# Reshaping a minibinder for a Streptomyces PadR protein

The target is a Streptomyces protein containing a PadR transcription regulator C-terminal domain, possibly shown here only in part: MLRVFILGVLTPLEAVTCLSPEAARAAEGHAGLRRLDAAVGWGDDRLSVYGRLALEYGLRMTAMHEEWASWAQEQVAELT

The starting design is a 78-residue minibinder: SSAAEISDEIKEILIELHHEHMKFFGLLEQAAEHGSSPKLERALKKALRILERLERRLQRASRELEEALAEEAEAAAN

Backbone model:
Amino acid sequence: MLRVFILGVLTPLEAVTCLSPEAARAAEGHAGLRRLDAAVGWGDDRLSVYGRLALEYGLRMTAMHEEWASWAQEQVAELT
Amino acid sequence: SSAAEISDEIKEILIELHHEHMKFFGLLEQAAEHGSSPKLERALKKALRILERLERRLQRASRELEEALAEEAEAAAN
Repeated sequence: MLRVFILGVLTPLEAVTCLSPEAARAAEGHAGLRRLDAAVGWGDDRLSVYGRLALEYGLRMTAMHEEWASWAQEQVAELT
Repeated sequence: SSAAEISDEIKEILIELHHEHMKFFGLLEQAAEHGSSPKLERALKKALRILERLERRLQRASRELEEALAEEAEAAAN
């Protein structure tokens, strides 16, 4: 996440090398959260309600981050 | 700890992670609107350290949950 904000100070080659690991990290994080969702014992208690919201945020954020990083790699690669 | 206890710990860690992400984004917004400062940079570094610690806690708890579930499944099968 933070790495995205420093992208503008890199050359196109440096930017591409930052974005590929970032996309892979986001995909790995998303998969990890999906495994966690399947393993956690969810109920109807307050902790489960808020925990689901937090997990759903993480799932959506990591999916969006991977999609953005992949798109950005394509944009930067076109400059070379 | 039981699988149920580890599950509750994971829910707490997820909620803390979400909260800390919102704080981190708030700090980035301040930097974008008002410019960075040594005080804001220290706050950003602290927020990153907290996030890293929570991520490691989550990974550890996730492994413990999988182990506890496997042990409980073996016990139930016997």

The site is mostly helical and rich in hydrophobic side chains. The binder's first helix runs across the target's Leu36, its Val40–Trp42 loop and a stretch from Leu47 to Met61. The second helix meets target Leu36, Ala39 and Val40.

Every structure and every effect on binding below comes from a computer model's assessment of the interface, with nothing measured. Each round makes two replacements in the incumbent, the best binder so far.

## Round 1: H21F and L58I

Binder His21 touches target Met61, and binder Leu58 touches target Leu36. What happens with phenylalanine and isoleucine in their places?

Predicted binding is much weaker, and the model cannot place the binder reliably. Both replacements suit hydrophobic partners in principle, so shape may be the problem.

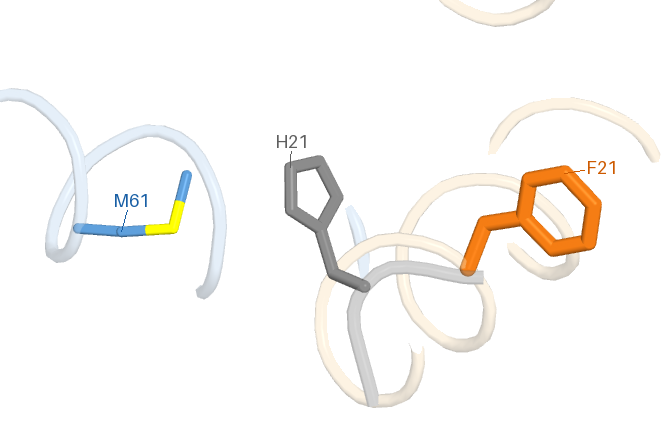
H21F overlaid on the earlier pose near target Met61, with the old side chain gray, the new one orange and target residues blue. Dashes in these pictures mark polar contacts in a single prediction; the description keeps to bonds found in a majority of the models.

## Round 2: I10S and F24L

On the first helix, Ile10 rests against target Leu36 and Val40, and Phe24 against target Leu2. How do smaller side chains fare?

They weaken predicted binding. Ser10 reaches only Leu36, and binder Ser7 loses its hydrogen bond to the target's Gly41 backbone. Binder Leu24 and Leu28 now meet target Ile6, and binder Phe25 meets target Tyr57, but these gains probably cannot offset a looser hold on the loop.

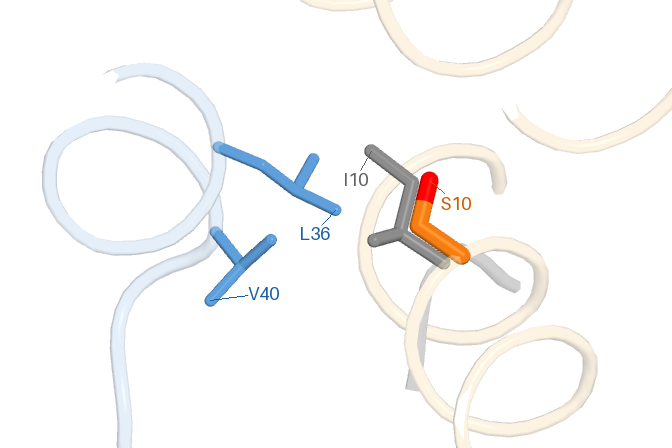
I10S beside target Leu36 and Val40.

## Round 3: H18M and F24E

Binder His18 lies against target Ala54 and Tyr57, while Phe24 contacts target Leu2. What do methionine and glutamate do here?

Predicted binding is stronger, and both replacements enter the incumbent. Met18 keeps the same partners, while Glu24 only grazes Leu2. Flexible, nonpolar methionine may suit the alanine and aromatic ring better than histidine does, though neither replacement is tested alone.

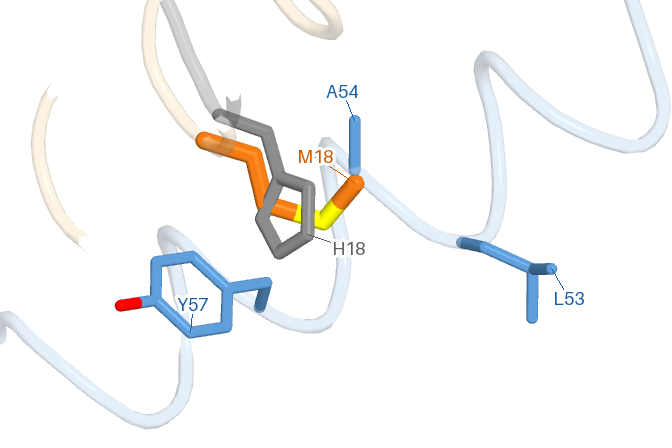
H18M among target Leu53, Ala54 and Tyr57.

## Round 4: K11T and I15M

Binder Lys11 lies along target Val40, Trp42, Leu47 and Ser48, hydrogen bonding to Ser48 and the Gly41 backbone. One turn along, Ile15 covers target Tyr50 and Gly51. Can threonine and methionine take over?

The model predicts far weaker binding and finds no dependable arrangement. Threonine is probably too short to reproduce lysine's bonds.

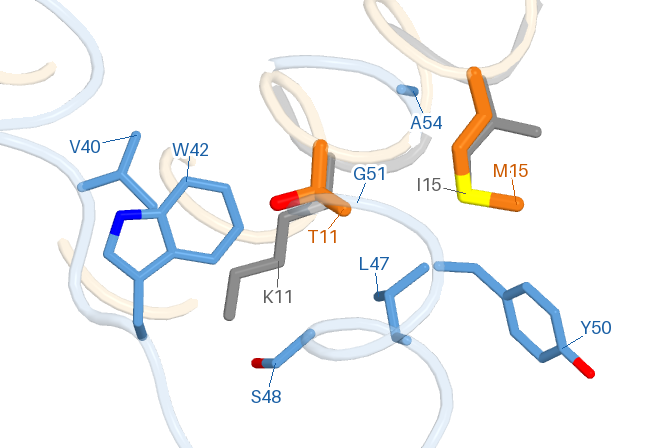
K11T and I15M on the earlier pose, with target Val40, Trp42, Leu47, Ser48, Tyr50 and Gly51.

## Round 5: L58M and L65M

On the second helix, Leu58 meets target Leu36, and Leu65 meets target Ala39 and Val40. What if both become methionine?

Predicted binding weakens sharply, and the binder shifts. Met58 still reaches Leu36, but Met65 loses Val40 and only brushes Ala39. Leucine's branched tip may fill that spot better.

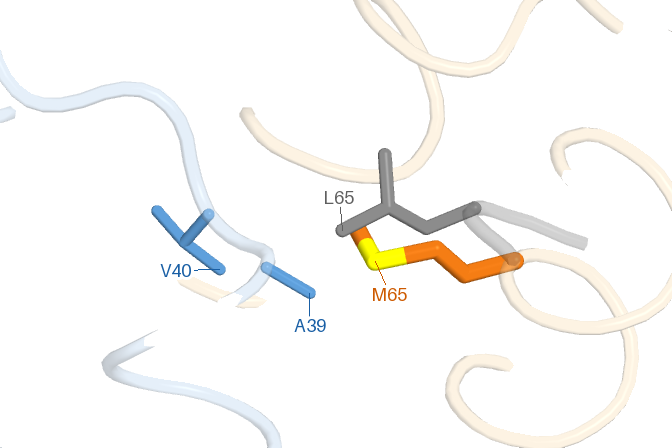
L65M beside target Ala39 and Val40.

## Round 6: L14I and E24L

The incumbent's Leu14 contacts target Leu55, and its Glu24 skims target Leu2. Do isoleucine and leucine help?

Binding is predicted to be much weaker, with no trustworthy placement. Isoleucine branches closer to the backbone than leucine and may fit position 14 poorly, although Leu24 could contribute.

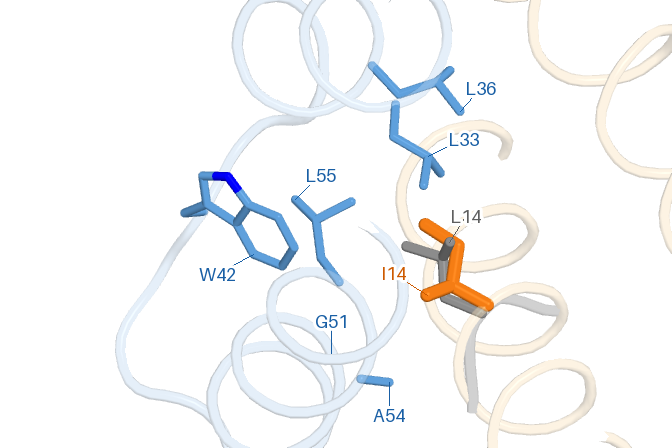
L14I amid target Leu33, Leu36, Trp42 and Leu55.

## Round 7: I15H and H21Y

Binder Ile15 sits on target Tyr50 and Gly51, and the incumbent's His21 touches target Tyr57. How does the site take to histidine at 15 and tyrosine at 21?

The result is far weaker predicted binding and an uncertain complex. A polar ring may cover Gly51 poorly, or the larger tyrosine may crowd its neighbours.

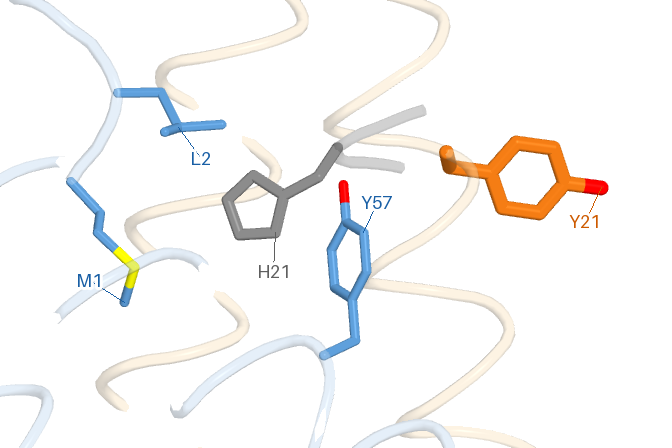
H21Y on the earlier pose, near target Met1, Leu2 and Tyr57.

## Round 8: F25M and E66L

The incumbent's Phe25 has no consistent partner, while its Glu66 forms a salt bridge with target Arg35. What follows from methionine and leucine here?

Predicted binding becomes much weaker, and the binder's position is unresolved. Leucine cannot form a salt bridge, but the contacts do not establish which replacement is responsible.

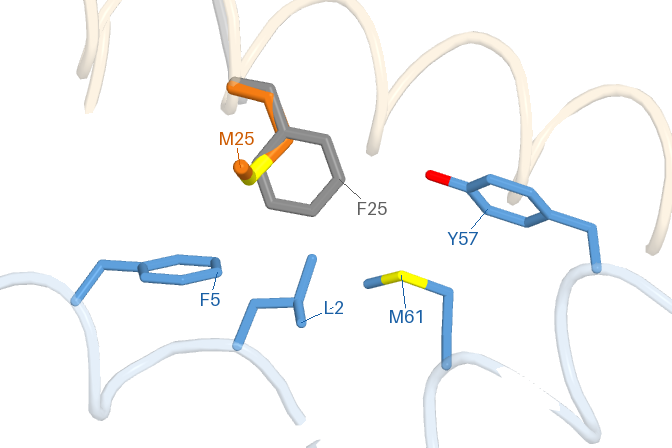
F25M on the earlier pose, with target Leu2, Phe5, Tyr57 and Met61.

## Round 9: L28A and L65D

Binder Leu28 touches target Phe5, and Leu65 covers target Ala39 and Val40. Can alanine and aspartate stand in?

Modelled binding is far weaker, with no reliable docking. One plausible cost is aspartate's charge against a nonpolar patch.

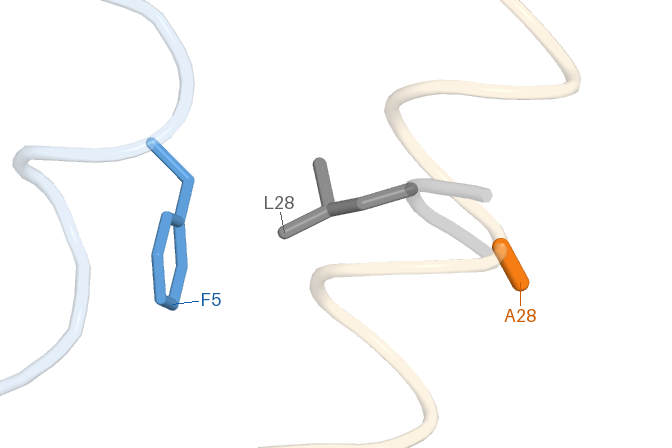
L28A on the earlier pose, beside target Phe5.

## Round 10: I10L and K11R

Binder Ile10 contacts target Leu36 and Val40, while Lys11 bonds to target Gly41 and Ser48. What do two conservative replacements change?

They leave predicted binding much weaker and the placement in doubt. The area around the loop may demand particular shapes, beyond similar hydrophobicity and charge.

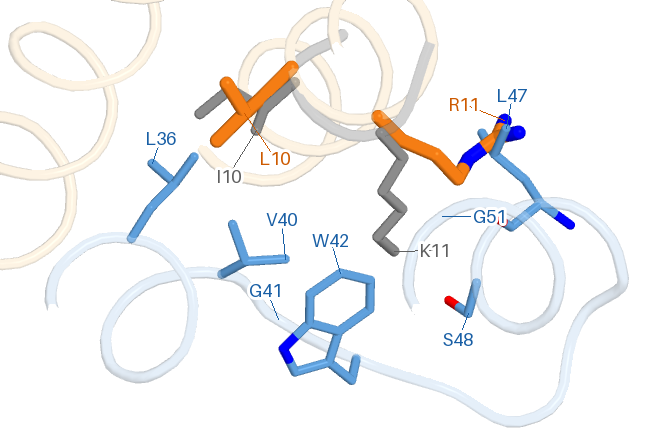
I10L and K11R on the earlier pose, with target Leu36, Val40, Gly41, Trp42 and Ser48.

## Round 11: L65N and E66D

Binder Leu65 leans on target Ala39 and Val40, and Glu66 pairs with target Arg35. How do asparagine and aspartate compare?

Predicted binding is weaker. Asn65 hydrogen bonds to the Ala39 backbone, but the shorter Asp66 loses the salt bridge and merely grazes Ala39. Binder Lys11 also loses packing against target Ser48, as does binder Leu28 against target Phe5. The new bond apparently cannot repay these losses.

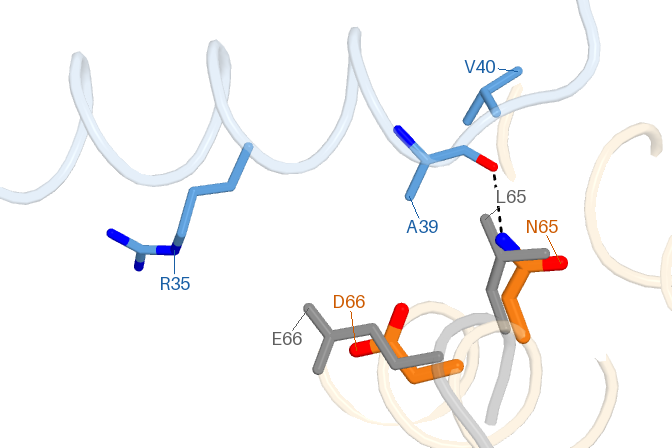
L65N and E66D near target Arg35, Ala39 and Val40.

## Round 12: K11A and E55R

Binder Lys11 spans the target's loop and Ser48, whereas Glu55, on the second helix, has no regular partner. What comes of alanine and arginine?

Much weaker binding is predicted, without a credible arrangement. Alanine lacks lysine's reach and side-chain hydrogen bonds, which seems the likelier cause.

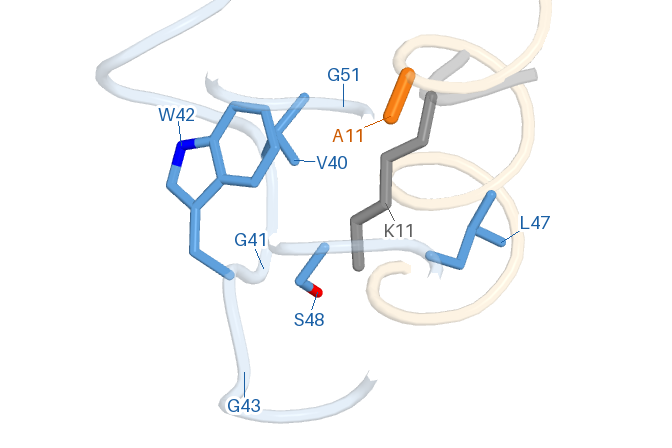
K11A on the earlier pose, with target Val40, Gly41, Trp42, Leu47 and Ser48.

## Round 13: L14Y and L65M

Binder Leu14 meets target Leu55, and Leu65 meets target Ala39 and Val40. Do tyrosine and methionine suit these spots?

Predicted binding is far weaker, and the model settles on no clear complex. Tyrosine may be too bulky, and methionine may again fit position 65 loosely.

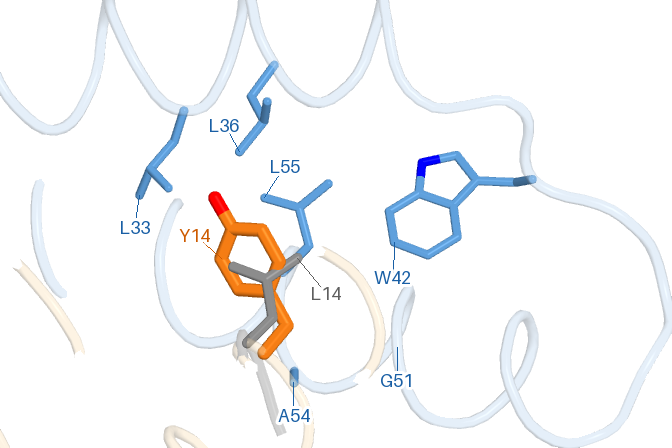
L14Y amid target Leu33, Leu36, Trp42 and Leu55.

## Round 14: L14I and E66V

Binder Leu14 adjoins target Leu55, and Glu66 bridges to target Arg35. How does isoleucine fare when paired with valine at 66?

This pair gives much weaker predicted binding and no secure placement. Valine cannot keep the bridge, but a second setback involving L14I suggests that branching at 14 matters.

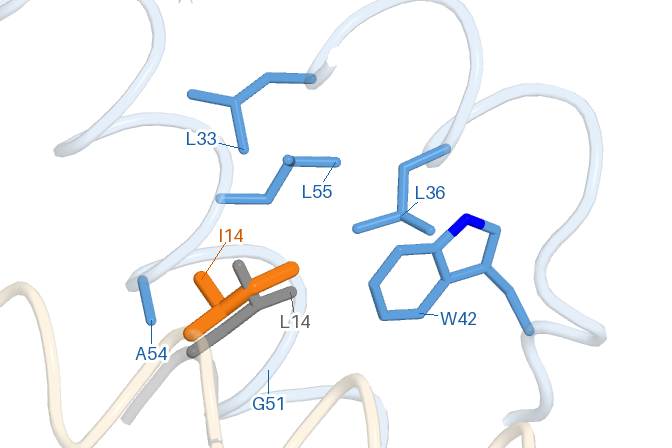
L14I on the earlier pose, among target Leu33, Leu36, Trp42 and Leu55.

## Round 15: I15V and L65M

Binder Ile15 covers target Tyr50 and Gly51, while Leu65 covers target Ala39 and Val40. What if they become valine and methionine?

Binding weakens greatly in the prediction. Val15 keeps Tyr50 but loses Gly51, and Met65 hardly reaches Ala39. Thinner packing on both helices is the likely reason.

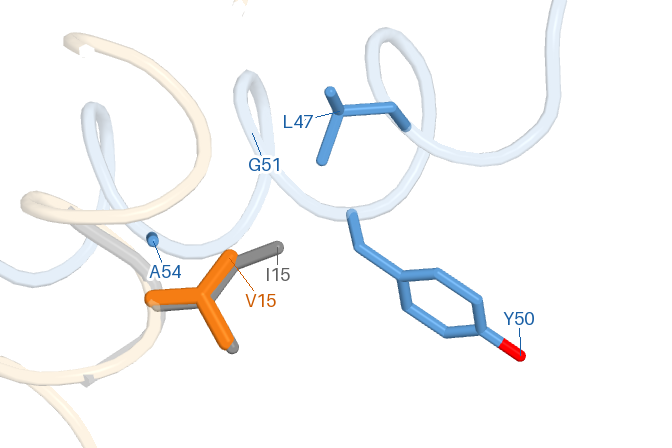
I15V with target Leu47, Tyr50, Gly51 and Ala54.

## Round 16: K23H and L28E

Binder Lys23 makes no lasting target contact, and Leu28 rests on target Phe5. What do histidine and glutamate bring?

Predicted binding is stronger, so both replacements are kept. His23 has no stable partner either, and Glu28 gives up Phe5 for a faint touch on target Met1. These contacts do not explain the gain.

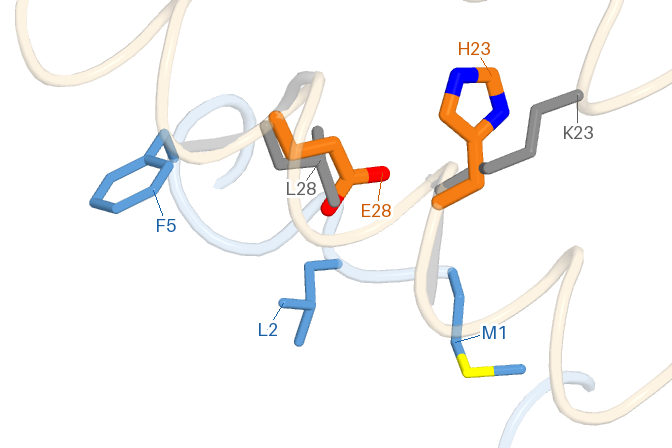
L28E and K23H, with target Met1, Leu2 and Phe5.

## The resulting design: H18M, K23H, F24E and L28E

The best design combines rounds 3 and 16, with a confidently modelled interface and stronger predicted binding than the start: SSAAEISDEIKEILIELMHEHMHEFGLEEQAAEHGSSPKLERALKKALRILERLERRLQRASRELEEALAEEAEAAAN

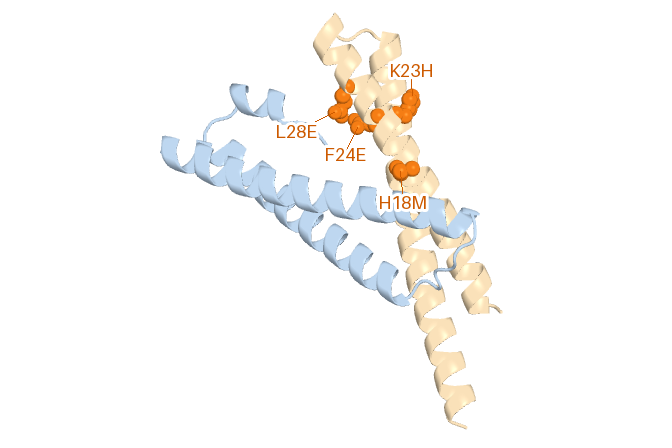
The final complex, with the target pale blue, the binder pale orange and the replaced side chains as orange spheres.

## What this target wants

The predictions favor a hydrophobic stripe along the binder's first helix: Ile10 on target Leu36 and Val40, Leu14 on target Leu36 and Leu55, Ile15 on target Tyr50 and Gly51, and Met18 on target Ala54 and Tyr57. Within it, they favor Lys11, long enough to lie along the target's loop and hydrogen bond to Gly41 and Ser48. Farther along, binder His21 and Met22 meet target Tyr57, and binder Phe25 meets target Met61. On the second helix, leucines at 58, 65 and 69 cover target Leu36, Ala39 and Val40.

Because replacements come in pairs, lessons about single positions are inferences. Glutamate appears acceptable at the binder's peripheral positions 24 and 28. Glu66 seems worth keeping, although its salt bridge is not among the final contacts. The predictions argue against replacing Lys11, putting polar residues at 10, 15 or 65, or reshaping the central leucines and isoleucines, where even conservative replacements accompany much weaker predicted binding.